Side chains at the interface of a minibinder and a pyrophosphokinase

The target, 2-amino-4-hydroxy-6-hydroxymethyldihydropteridine pyrophosphokinase from Alphaproteobacteria: MSNQIIIGIGGNINSEDGTHPVKICNKAICSLQQYSIKVKKQSKWYNSEAIPKSDQPNFFNCVVIAKTKLNENDVLETLHKIEEKFGRTRDKINDPRSIDLDLIDYSNKVCKNNKLIIPHPRAHLRKFVMGPLAEINPDWMHPILKVNVLDILKKLDKQKLEEASI

The starting design, a 63-residue minibinder: QLDLKEDVLLNVIILDDDDDDESILYVEKDDGKTYYKAIFKGEEALVEETSKEKYKVIKSLNQ

Computed backbone of the complex, before any changes:
Amino acid sequence: MSNQIIIGIGGNINSEDGTHPVKICNKAICSLQQYSIKVKKQSKWYNSEAIPKSDQPNFFNCVVIAKTKLNENDVLETLHKIEEKFGRTRDKINDPRSIDLDLIDYSNKVCKNNKLIIPHPRAHLRKFVMGPLAEINPDWMHPILKVNVLDILKKLDKQKLEEASI
Amino acid sequence: QLDLKEDVLLNVIILDDDDDDESILYVEKDDGKTYYKAIFKGEEALVEETSKEKYKVIKSLNQ
């Protein structure tokens, strides 16, 4: 039995050798397939506004829809393992981040325990998640809010998000 | 040969199909010259080199 999941993917800073964060995220996307997470759709890459205006090109986000037989906890552990693998391949010269893999949704379920909160507790507040999600799944309904992703996105007009050039 | 742990990937295109246990990727390495088709099914992967021309067709159809 396969579950549909939604994963937010982000990369914010070049590695120490100058490797673009999207290239690192592409490795992570390919890695998912090896860990029983079969990606079926991927959004375009988007730039989101960085905290300091001078780093705007460093924040890149996409969303993927995947199928998996893994349960919720195993998905989360898998995402953490991939983050660690690709986070450790770069020098930590200035406390930057590597990649982020966030579990946004798992089969439209609601689950909360000490390790895991599904759906992601802040995804509906983040245009860099809701925008790309709406691109590839405009019919998505938030399982707690009972609101369609397009209506959620309307509430996020103040956040800047634009398709990345890559 | 594509090494998902070591190779740096410039672009990845994911093909949506109806098989939940399968994913199909077209991959461009960062050298801008090497392209692969990778099919992941269950615990197995089949990776074969493909052409730049085929990759570009897939890319245009998938936009």
């Amino acid at each position: 039995m396969s579950n549909q999941i939604i994963i937010g993917i982000g990369g914010n800073i070049n590695s120490e050798d100058g490797t673009h964060p999207v290239k690192i995220c592409n490795k992570a996307i390919c890695s998912l397939q090896q860990y029983s997470i079969k990606v079926k759709k991927q959004s375009k890459w988007y730039n989101s506004e960085a905290i300091p205006k001078s780093d705007q090109p460093n924040f890149f986000n996409c969303v993927v829809i995947a199928k998996t037989k893994l349960n919720e906890n195993d998905v989360l552990e898998t995402l953490h393992k991939i983050e660690e693998k690709f986070g450790r391949t770069r020098d930590k010269i200035n406390d930057p981040r590597s990649i982020d893999l966030d579990l946004i949704d798992y089969s439209n379920k609601v689950c909360k325990n000490n390790k895991l909160i599904i759906p992601h507790p802040r995804a509906h507040l983040r245009k860099f998640v809701m925008g790309p999600l709406a691109e590839i799944n405009p019919d998505w309904m938030h399982p707690i809010l009972k609101v369609n992703v397009l209506d959620i996105l309307k509430k996020l007009d103040k956040q800047k998000l634009e398709e990345a050039s890559i | 040969q594509l090494d998902l742990k070591e190779d740096v990937l410039l672009n990845v295109i994911i093909l949506d199909d109806d098989d939940d246990d399968e994913s199909i990727l077209y991959v461009e390495k960062d050298d801008g010259k090497t392209y692969y088709k990778a099919i992941f099914k269950g615990e197995e992967a089949l990776v074969e080199e493909t052409s730049k021309e085929k990759y570009k067709v897939i890319k245009s159809l998938n936009q």

The site joins a target helix, carrying Lys23, Asn26, Lys27, Cys30, Gln33 and Gln34, to a neighbouring strand that runs from Lys38 to Gln42. The binder meets this lysine-rich surface with three strands and several loops. Every structure and outcome here is a computational prediction, and none comes from an assay.

The first design carries p.Val27Ala. As long as this mutation is included, the binder is predicted to track the starting design closely. Binder Val27, in the second strand, only grazes target Cys30, and alanine has no steady contact. Elsewhere, binder Ser23 gains a hydrogen bond to the backbone of target Val39, while binder Leu9 and Asp30 lose packing against the helix. These changes may offset each other. We keep the starting design.

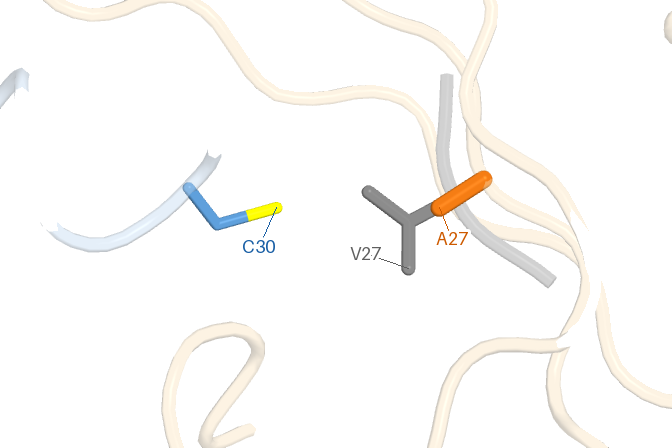
The site of p.Val27Ala and target Cys30, with the old side chain gray, the new one orange and the target's residues blue. The close-ups each come from a single predicted structure, whose polar contacts are dashed; the text goes by what most predictions agree on, which may be fewer bonds.

Put simply, p.Leu4Phe/p.Ile14Arg/p.Asp16Glu/p.Leu25Val makes the binder stick far less tightly in the prediction, with no reliable placement. Beforehand, binder Leu4 and Leu25 rest on the target helix around Cys30, Ile14 lies along target Val39, Lys40 and Gln42, and Asp16 touches target Lys40 and Lys41. Arginine may be unwelcome beside those lysines, and valine may fall short of the helix, but the causes cannot be separated. The set is dropped.

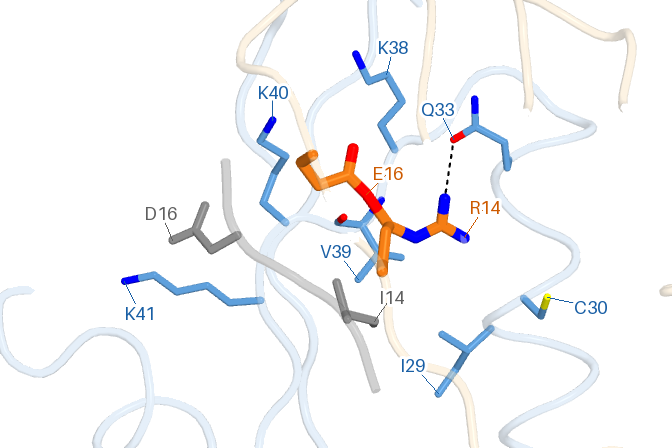
The p.Ile14Arg and p.Asp16Glu positions, with target residues including Val39, Lys40 and Lys41.

Against the target, the p.Glu6Lys variant is predicted to perform better than the starting design. Neither glutamate nor lysine at this binder loop position touches the target steadily, so the contacts do not explain the gain. Lys6 is carried forward in what is now the best design so far.

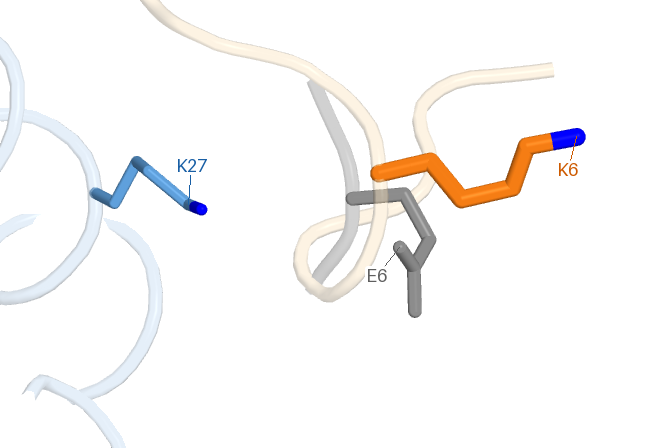
The p.Glu6Lys position and target Lys27.

As long as p.Ile14Val/p.Ser23Ile/p.Asp30Glu is included, the binder is expected to underperform the best design so far by a wide margin, and its position becomes uncertain. Two mutations are conservative: binder residue 14 shortens beside the target strand, and residue 30 lengthens beside target Lys23. The third removes the hydroxyl with which binder Ser23 hydrogen-bonds to target Gln33, making it a plausible but unproven cause. None is kept.

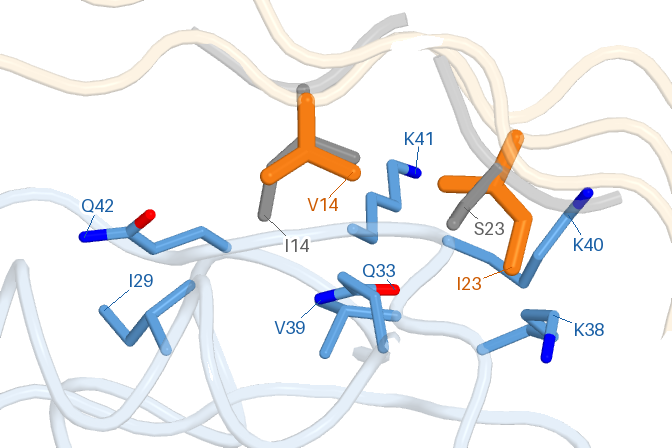
The p.Ile14Val and p.Ser23Ile positions, laid onto the earlier pose, with target residues including Gln33, Lys38 and Val39.

Put simply, p.Leu4Ala makes the modelled binder hold on far less tightly, and no dependable complex emerges. Binder Leu4 reaches from its loop to cover target Cys30, Ser31 and Gln34. Alanine offers only a methyl group, so this isolated mutation suggests that the loop needs nonpolar bulk against the helix. Leucine stays.

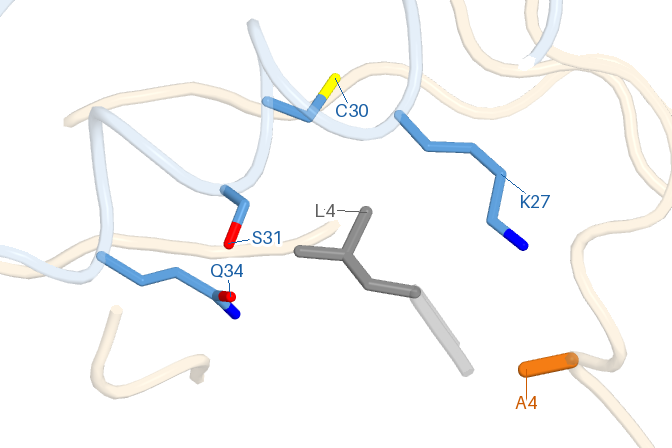
The p.Leu4Ala position, laid onto the earlier pose, with target Lys27, Cys30, Ser31 and Gln34.

Against the target, the p.Leu10Met/p.Val12Thr/p.Val27Leu variant is computed to perform worse than the best design so far. Binder Met10 keeps the backbone hydrogen bond to target Asn26, Thr12 still lies against that residue, and Leu27 only brushes target Cys30. Contact with Cys30 is lost by binder Leu9 and gained by binder Phe40. Threonine's hydroxyl may suit its place less well than valine's methyl, but such similar contacts give no clear explanation. The set is discarded.

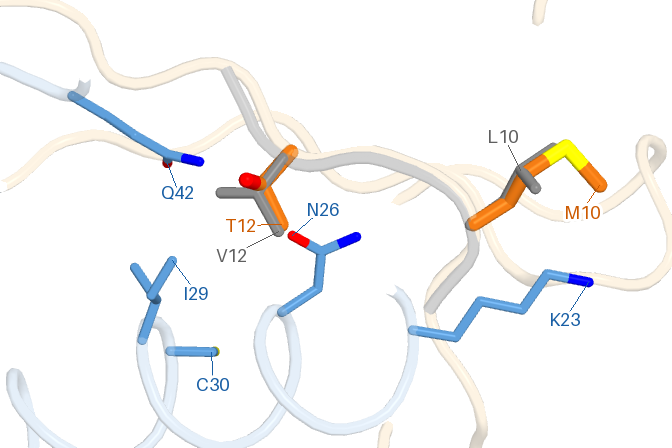
The p.Val12Thr and p.Leu10Met positions, with target residues including Lys23 and Asn26.

As long as p.Phe40Trp is included, the binder is predicted to fall far behind the best design so far, without a trustworthy binding position. Binder Phe40, in the third strand, sits against target Gln33, Gln34 and Lys38. Tryptophan is also aromatic, but its larger double ring probably does not fit that space. We retain phenylalanine.

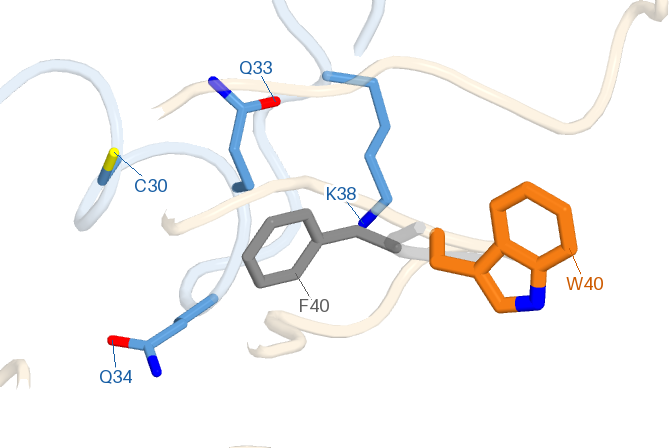
The p.Phe40Trp position, laid onto the earlier pose, with target Cys30, Gln33, Gln34 and Lys38.

Put simply, p.Lys5Arg/p.Leu9Ala/p.Asp17Leu/p.Phe40Leu makes predicted binding far weaker and leaves the docking unresolved. Binder Lys5 hardly reaches target Lys27, but the other positions have more to lose. Leu9 covers target Asn26, Lys27 and Cys30, Asp17 forms a salt bridge with target Lys40, and Phe40 supplies the ring beside target Gln33. Losing nonpolar surface, a charge pair or both could account for the drop. All four mutations are set aside.

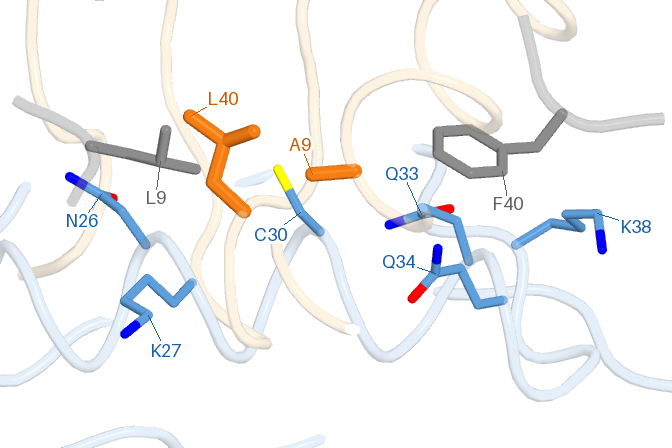
The p.Leu9Ala and p.Phe40Leu positions, laid onto the earlier pose, with target residues including Asn26, Cys30 and Gln33.

Against the target, the p.Leu4Arg variant performs far worse in the model than the best design so far, and cannot be placed with confidence. Arginine has ample length, but it puts a positive charge where binder Leu4 covers target Cys30, not far from target Lys27. Together with the alanine result, this suggests that position 4 needs both size and hydrophobic character. Leucine again stays.

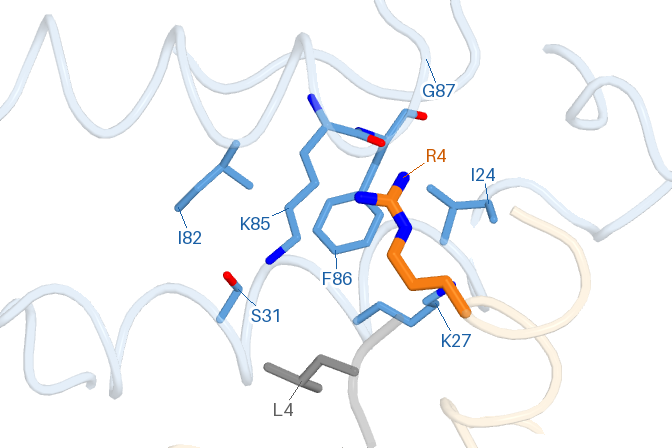
The p.Leu4Arg position, laid onto the earlier pose, with target residues including Lys27, Ser31, Lys85 and Phe86.

As long as p.Val8Gln/p.Leu9Glu/p.Glu22Tyr is included, the binder is expected to trail the best design so far badly, with no settled orientation. Binder Val8 and Leu9, which lie on the target helix from Lys23 to Cys30, both turn polar. Binder Glu22, which makes a backbone hydrogen bond to target Lys40, loses its charge. Both designs that replace Leu9 fare poorly, hinting that it matters, though neither isolates it. The set is dropped.

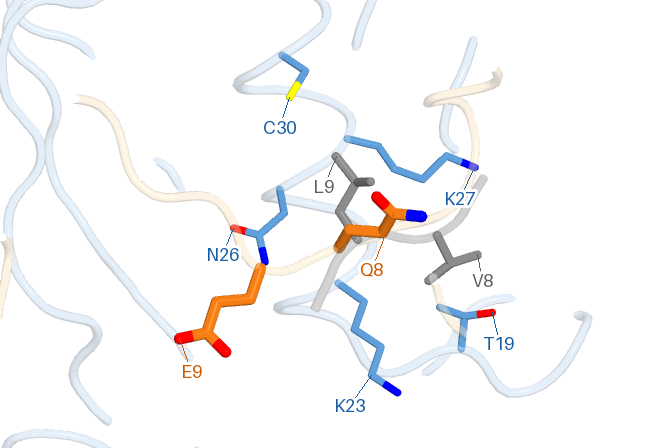
The p.Leu9Glu and p.Val8Gln positions, laid onto the earlier pose, with target residues including Lys23, Asn26 and Lys27.

Put simply, p.Val8Leu is predicted to make the binder stick more tightly. Binder Val8 rests against target Lys23, and the longer leucine keeps that contact while also reaching target Thr19. Lysine has a hydrocarbon stem beneath its charged tip, so a nonpolar neighbour can suit it, and the extra coverage probably explains the gain. Leu8 joins Lys6 in the best design so far.

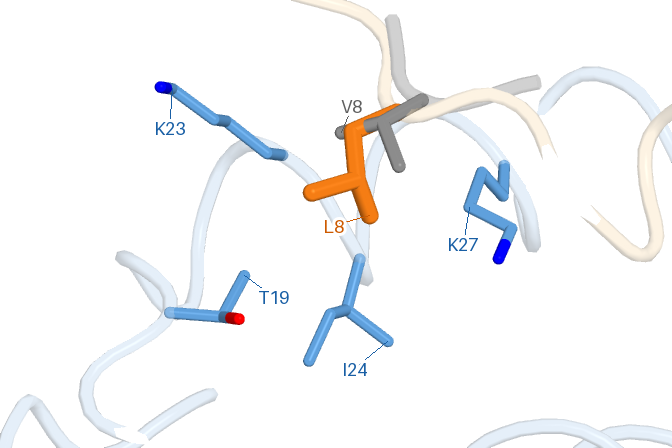
The p.Val8Leu position, with target Thr19, Lys23, Ile24 and Lys27.

Against the target, the p.Asp7Gln/p.Asp30Gln/p.Gly42Glu variant is predicted to do far worse than the best design so far, and no credible arrangement appears. Binder Asp7 makes a backbone hydrogen bond to target Lys27, and binder Asp30 touches target Lys23, so neutralising them may weaken attraction to the helix. Binder Gly42 makes a backbone hydrogen bond to target Lys38, and a side chain there could distort the loop. Either explanation remains possible, and nothing is kept.

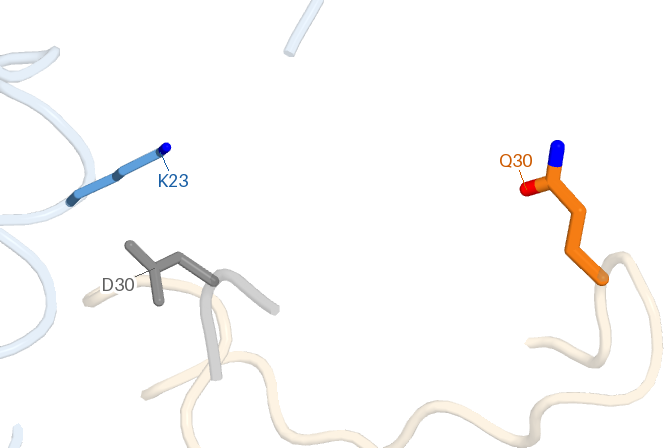
The p.Asp30Gln position, laid onto the earlier pose, with target Lys23.

As long as p.Leu4Phe/p.Lys5Asp/p.Ile14Val/p.Asp16Glu is included, the binder is predicted to outbind the best design so far. Binder Phe4 covers target Cys30 and Gln34, where leucine touches Cys30 and Ser31, and binder Phe40 gives up Gln34. Binder Asp5 takes over residue 4's backbone hydrogen bond to target Lys27 and adds a salt bridge with target Lys85. Binder Val14 preserves isoleucine's contacts, while residue 16 shifts from target Lys40 to Lys41.

The new charge pair is an appealing explanation, but the credit belongs to the set, and all four mutations go forward. Three of them also occur in earlier, poorly scoring designs. That turns suspicion toward their companions there, p.Ile14Arg/p.Leu25Val and p.Ser23Ile/p.Asp30Glu, although the background sequence has changed.

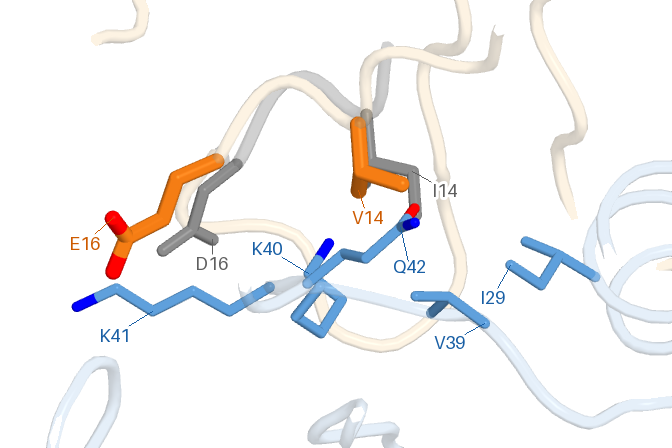
The p.Ile14Val and p.Asp16Glu positions, with target residues including Val39, Lys40, Lys41 and Gln42.

Put simply, p.Asn11Arg/p.Asp17Thr/p.Val27Leu tightens the computed binding. Binder Asn11 only skims target Asn26, whereas arginine reaches out to hydrogen-bond with the backbone of target Ile166. Binder Thr17 replaces the salt bridge to target Lys40 with a hydrogen bond. Binder Leu27 now settles against target Cys30, while binder Leu9 loses touch with target Lys27. Leu27 also appears in an earlier, weaker design, so its value may depend on context. The whole set is adopted.

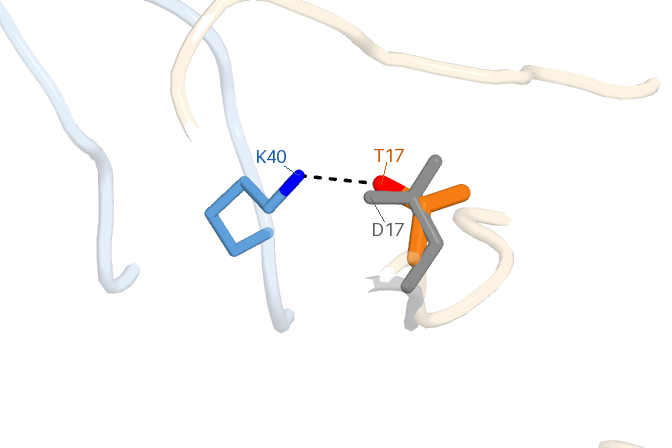
The p.Asp17Thr position and target Lys40.

Against the target, the p.Leu10Ala/p.Asp30Leu/p.Phe40Leu variant is modelled as far worse than the best design so far, with its placement in doubt. Binder Leu10 and Asp30 both touch target Lys23, and the mutations shrink the first and strip the charge from the second. Binder Phe40 again loses its ring beside target Gln33 and Lys38. Any of these losses could matter, and we keep the previous residues.

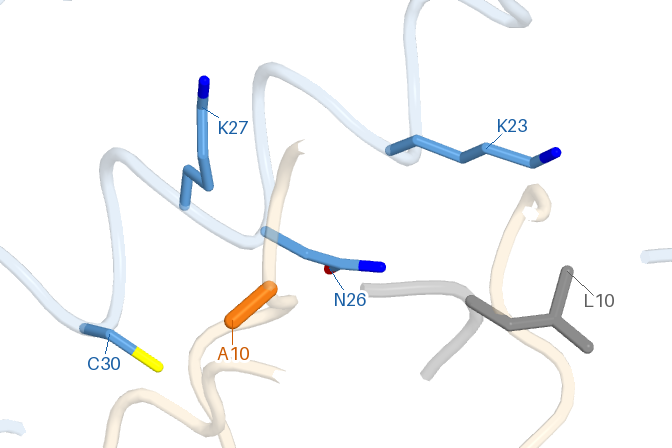
The p.Leu10Ala position, laid onto the earlier pose, with target Lys23, Asn26, Lys27 and Cys30.

As long as p.Leu25Phe is included, the binder is expected to stay about level with the best design so far. Binder Leu25 lies against target Cys30 and Gln33, and phenylalanine extends this to target Ile29 and Val39. Binder Phe4, however, loses target Gln34, which may cancel the benefit. A wider footprint at one position need not improve the whole, and leucine stays.

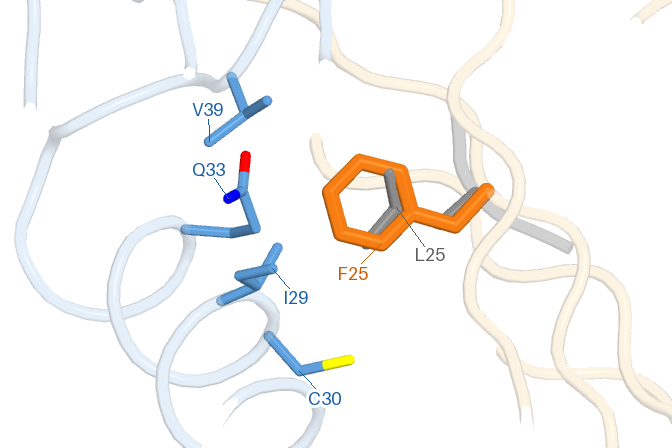
The p.Leu25Phe position, with target Ile29, Cys30, Gln33 and Val39.

Put simply, p.Thr17Trp is predicted to loosen the binder's hold. Binder Thr17 hydrogen-bonds to target Lys40, whereas tryptophan makes only glancing contact. Both aspartate and threonine offer that lysine an oxygen, so this loop position seems to reward a small polar partner more than bulk. Threonine is retained.

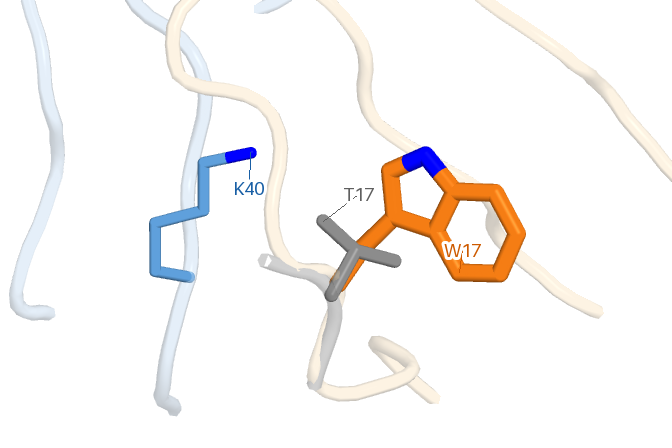
The p.Thr17Trp position and target Lys40.

The best design overall therefore carries p.Leu4Phe/p.Lys5Asp/p.Glu6Lys/p.Val8Leu/p.Asn11Arg/p.Ile14Val/p.Asp16Glu/p.Asp17Thr/p.Val27Leu. It is predicted to bind far better than the start, and its interface is modelled with confidence.

The final sequence: QLDFDKDLLLRVIVLETDDDDESILYLEKDDGKTYYKAIFKGEEALVEETSKEKYKVIKSLNQ

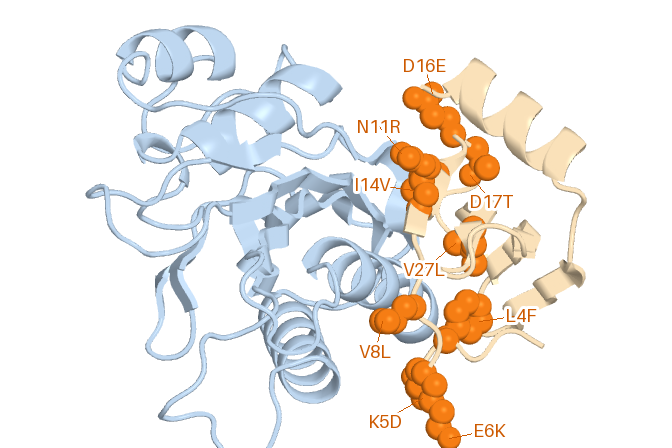
The whole final complex, with the target pale blue, the binder pale orange and the side chains that differ from the start as orange spheres.

For this target, the predictions favor well-fitted hydrophobic side chains along the helix. Binder position 4 suits leucine or phenylalanine over target Cys30, position 8 prefers leucine to valine beside target Thr19 and Lys23, and position 25 accepts leucine or phenylalanine. Position 40 does best as phenylalanine against target Gln33 and Lys38. Leu9 and Leu10, with their backbone hydrogen bonds to target Asn26, also look worth keeping, though they change only within groups.

Around that core, the predictions favor acidic or polar partners for the target's lysines: binder Asp5 for Lys85, Glu16 for Lys41, Thr17 for Lys40, Asp20 for Lys67 and Asp30 for Lys23. The favored design also has binder Val14 along the target strand, Ser23 bonded to target Gln33, Arg11 reaching target Ile166 and Gly42 beside target Lys38. Most of these lack an isolated test, and the benefit of binder Lys6 remains unexplained. The clearest things to avoid, by the predictions, are alanine or arginine at binder position 4 and tryptophan at positions 17 and 40.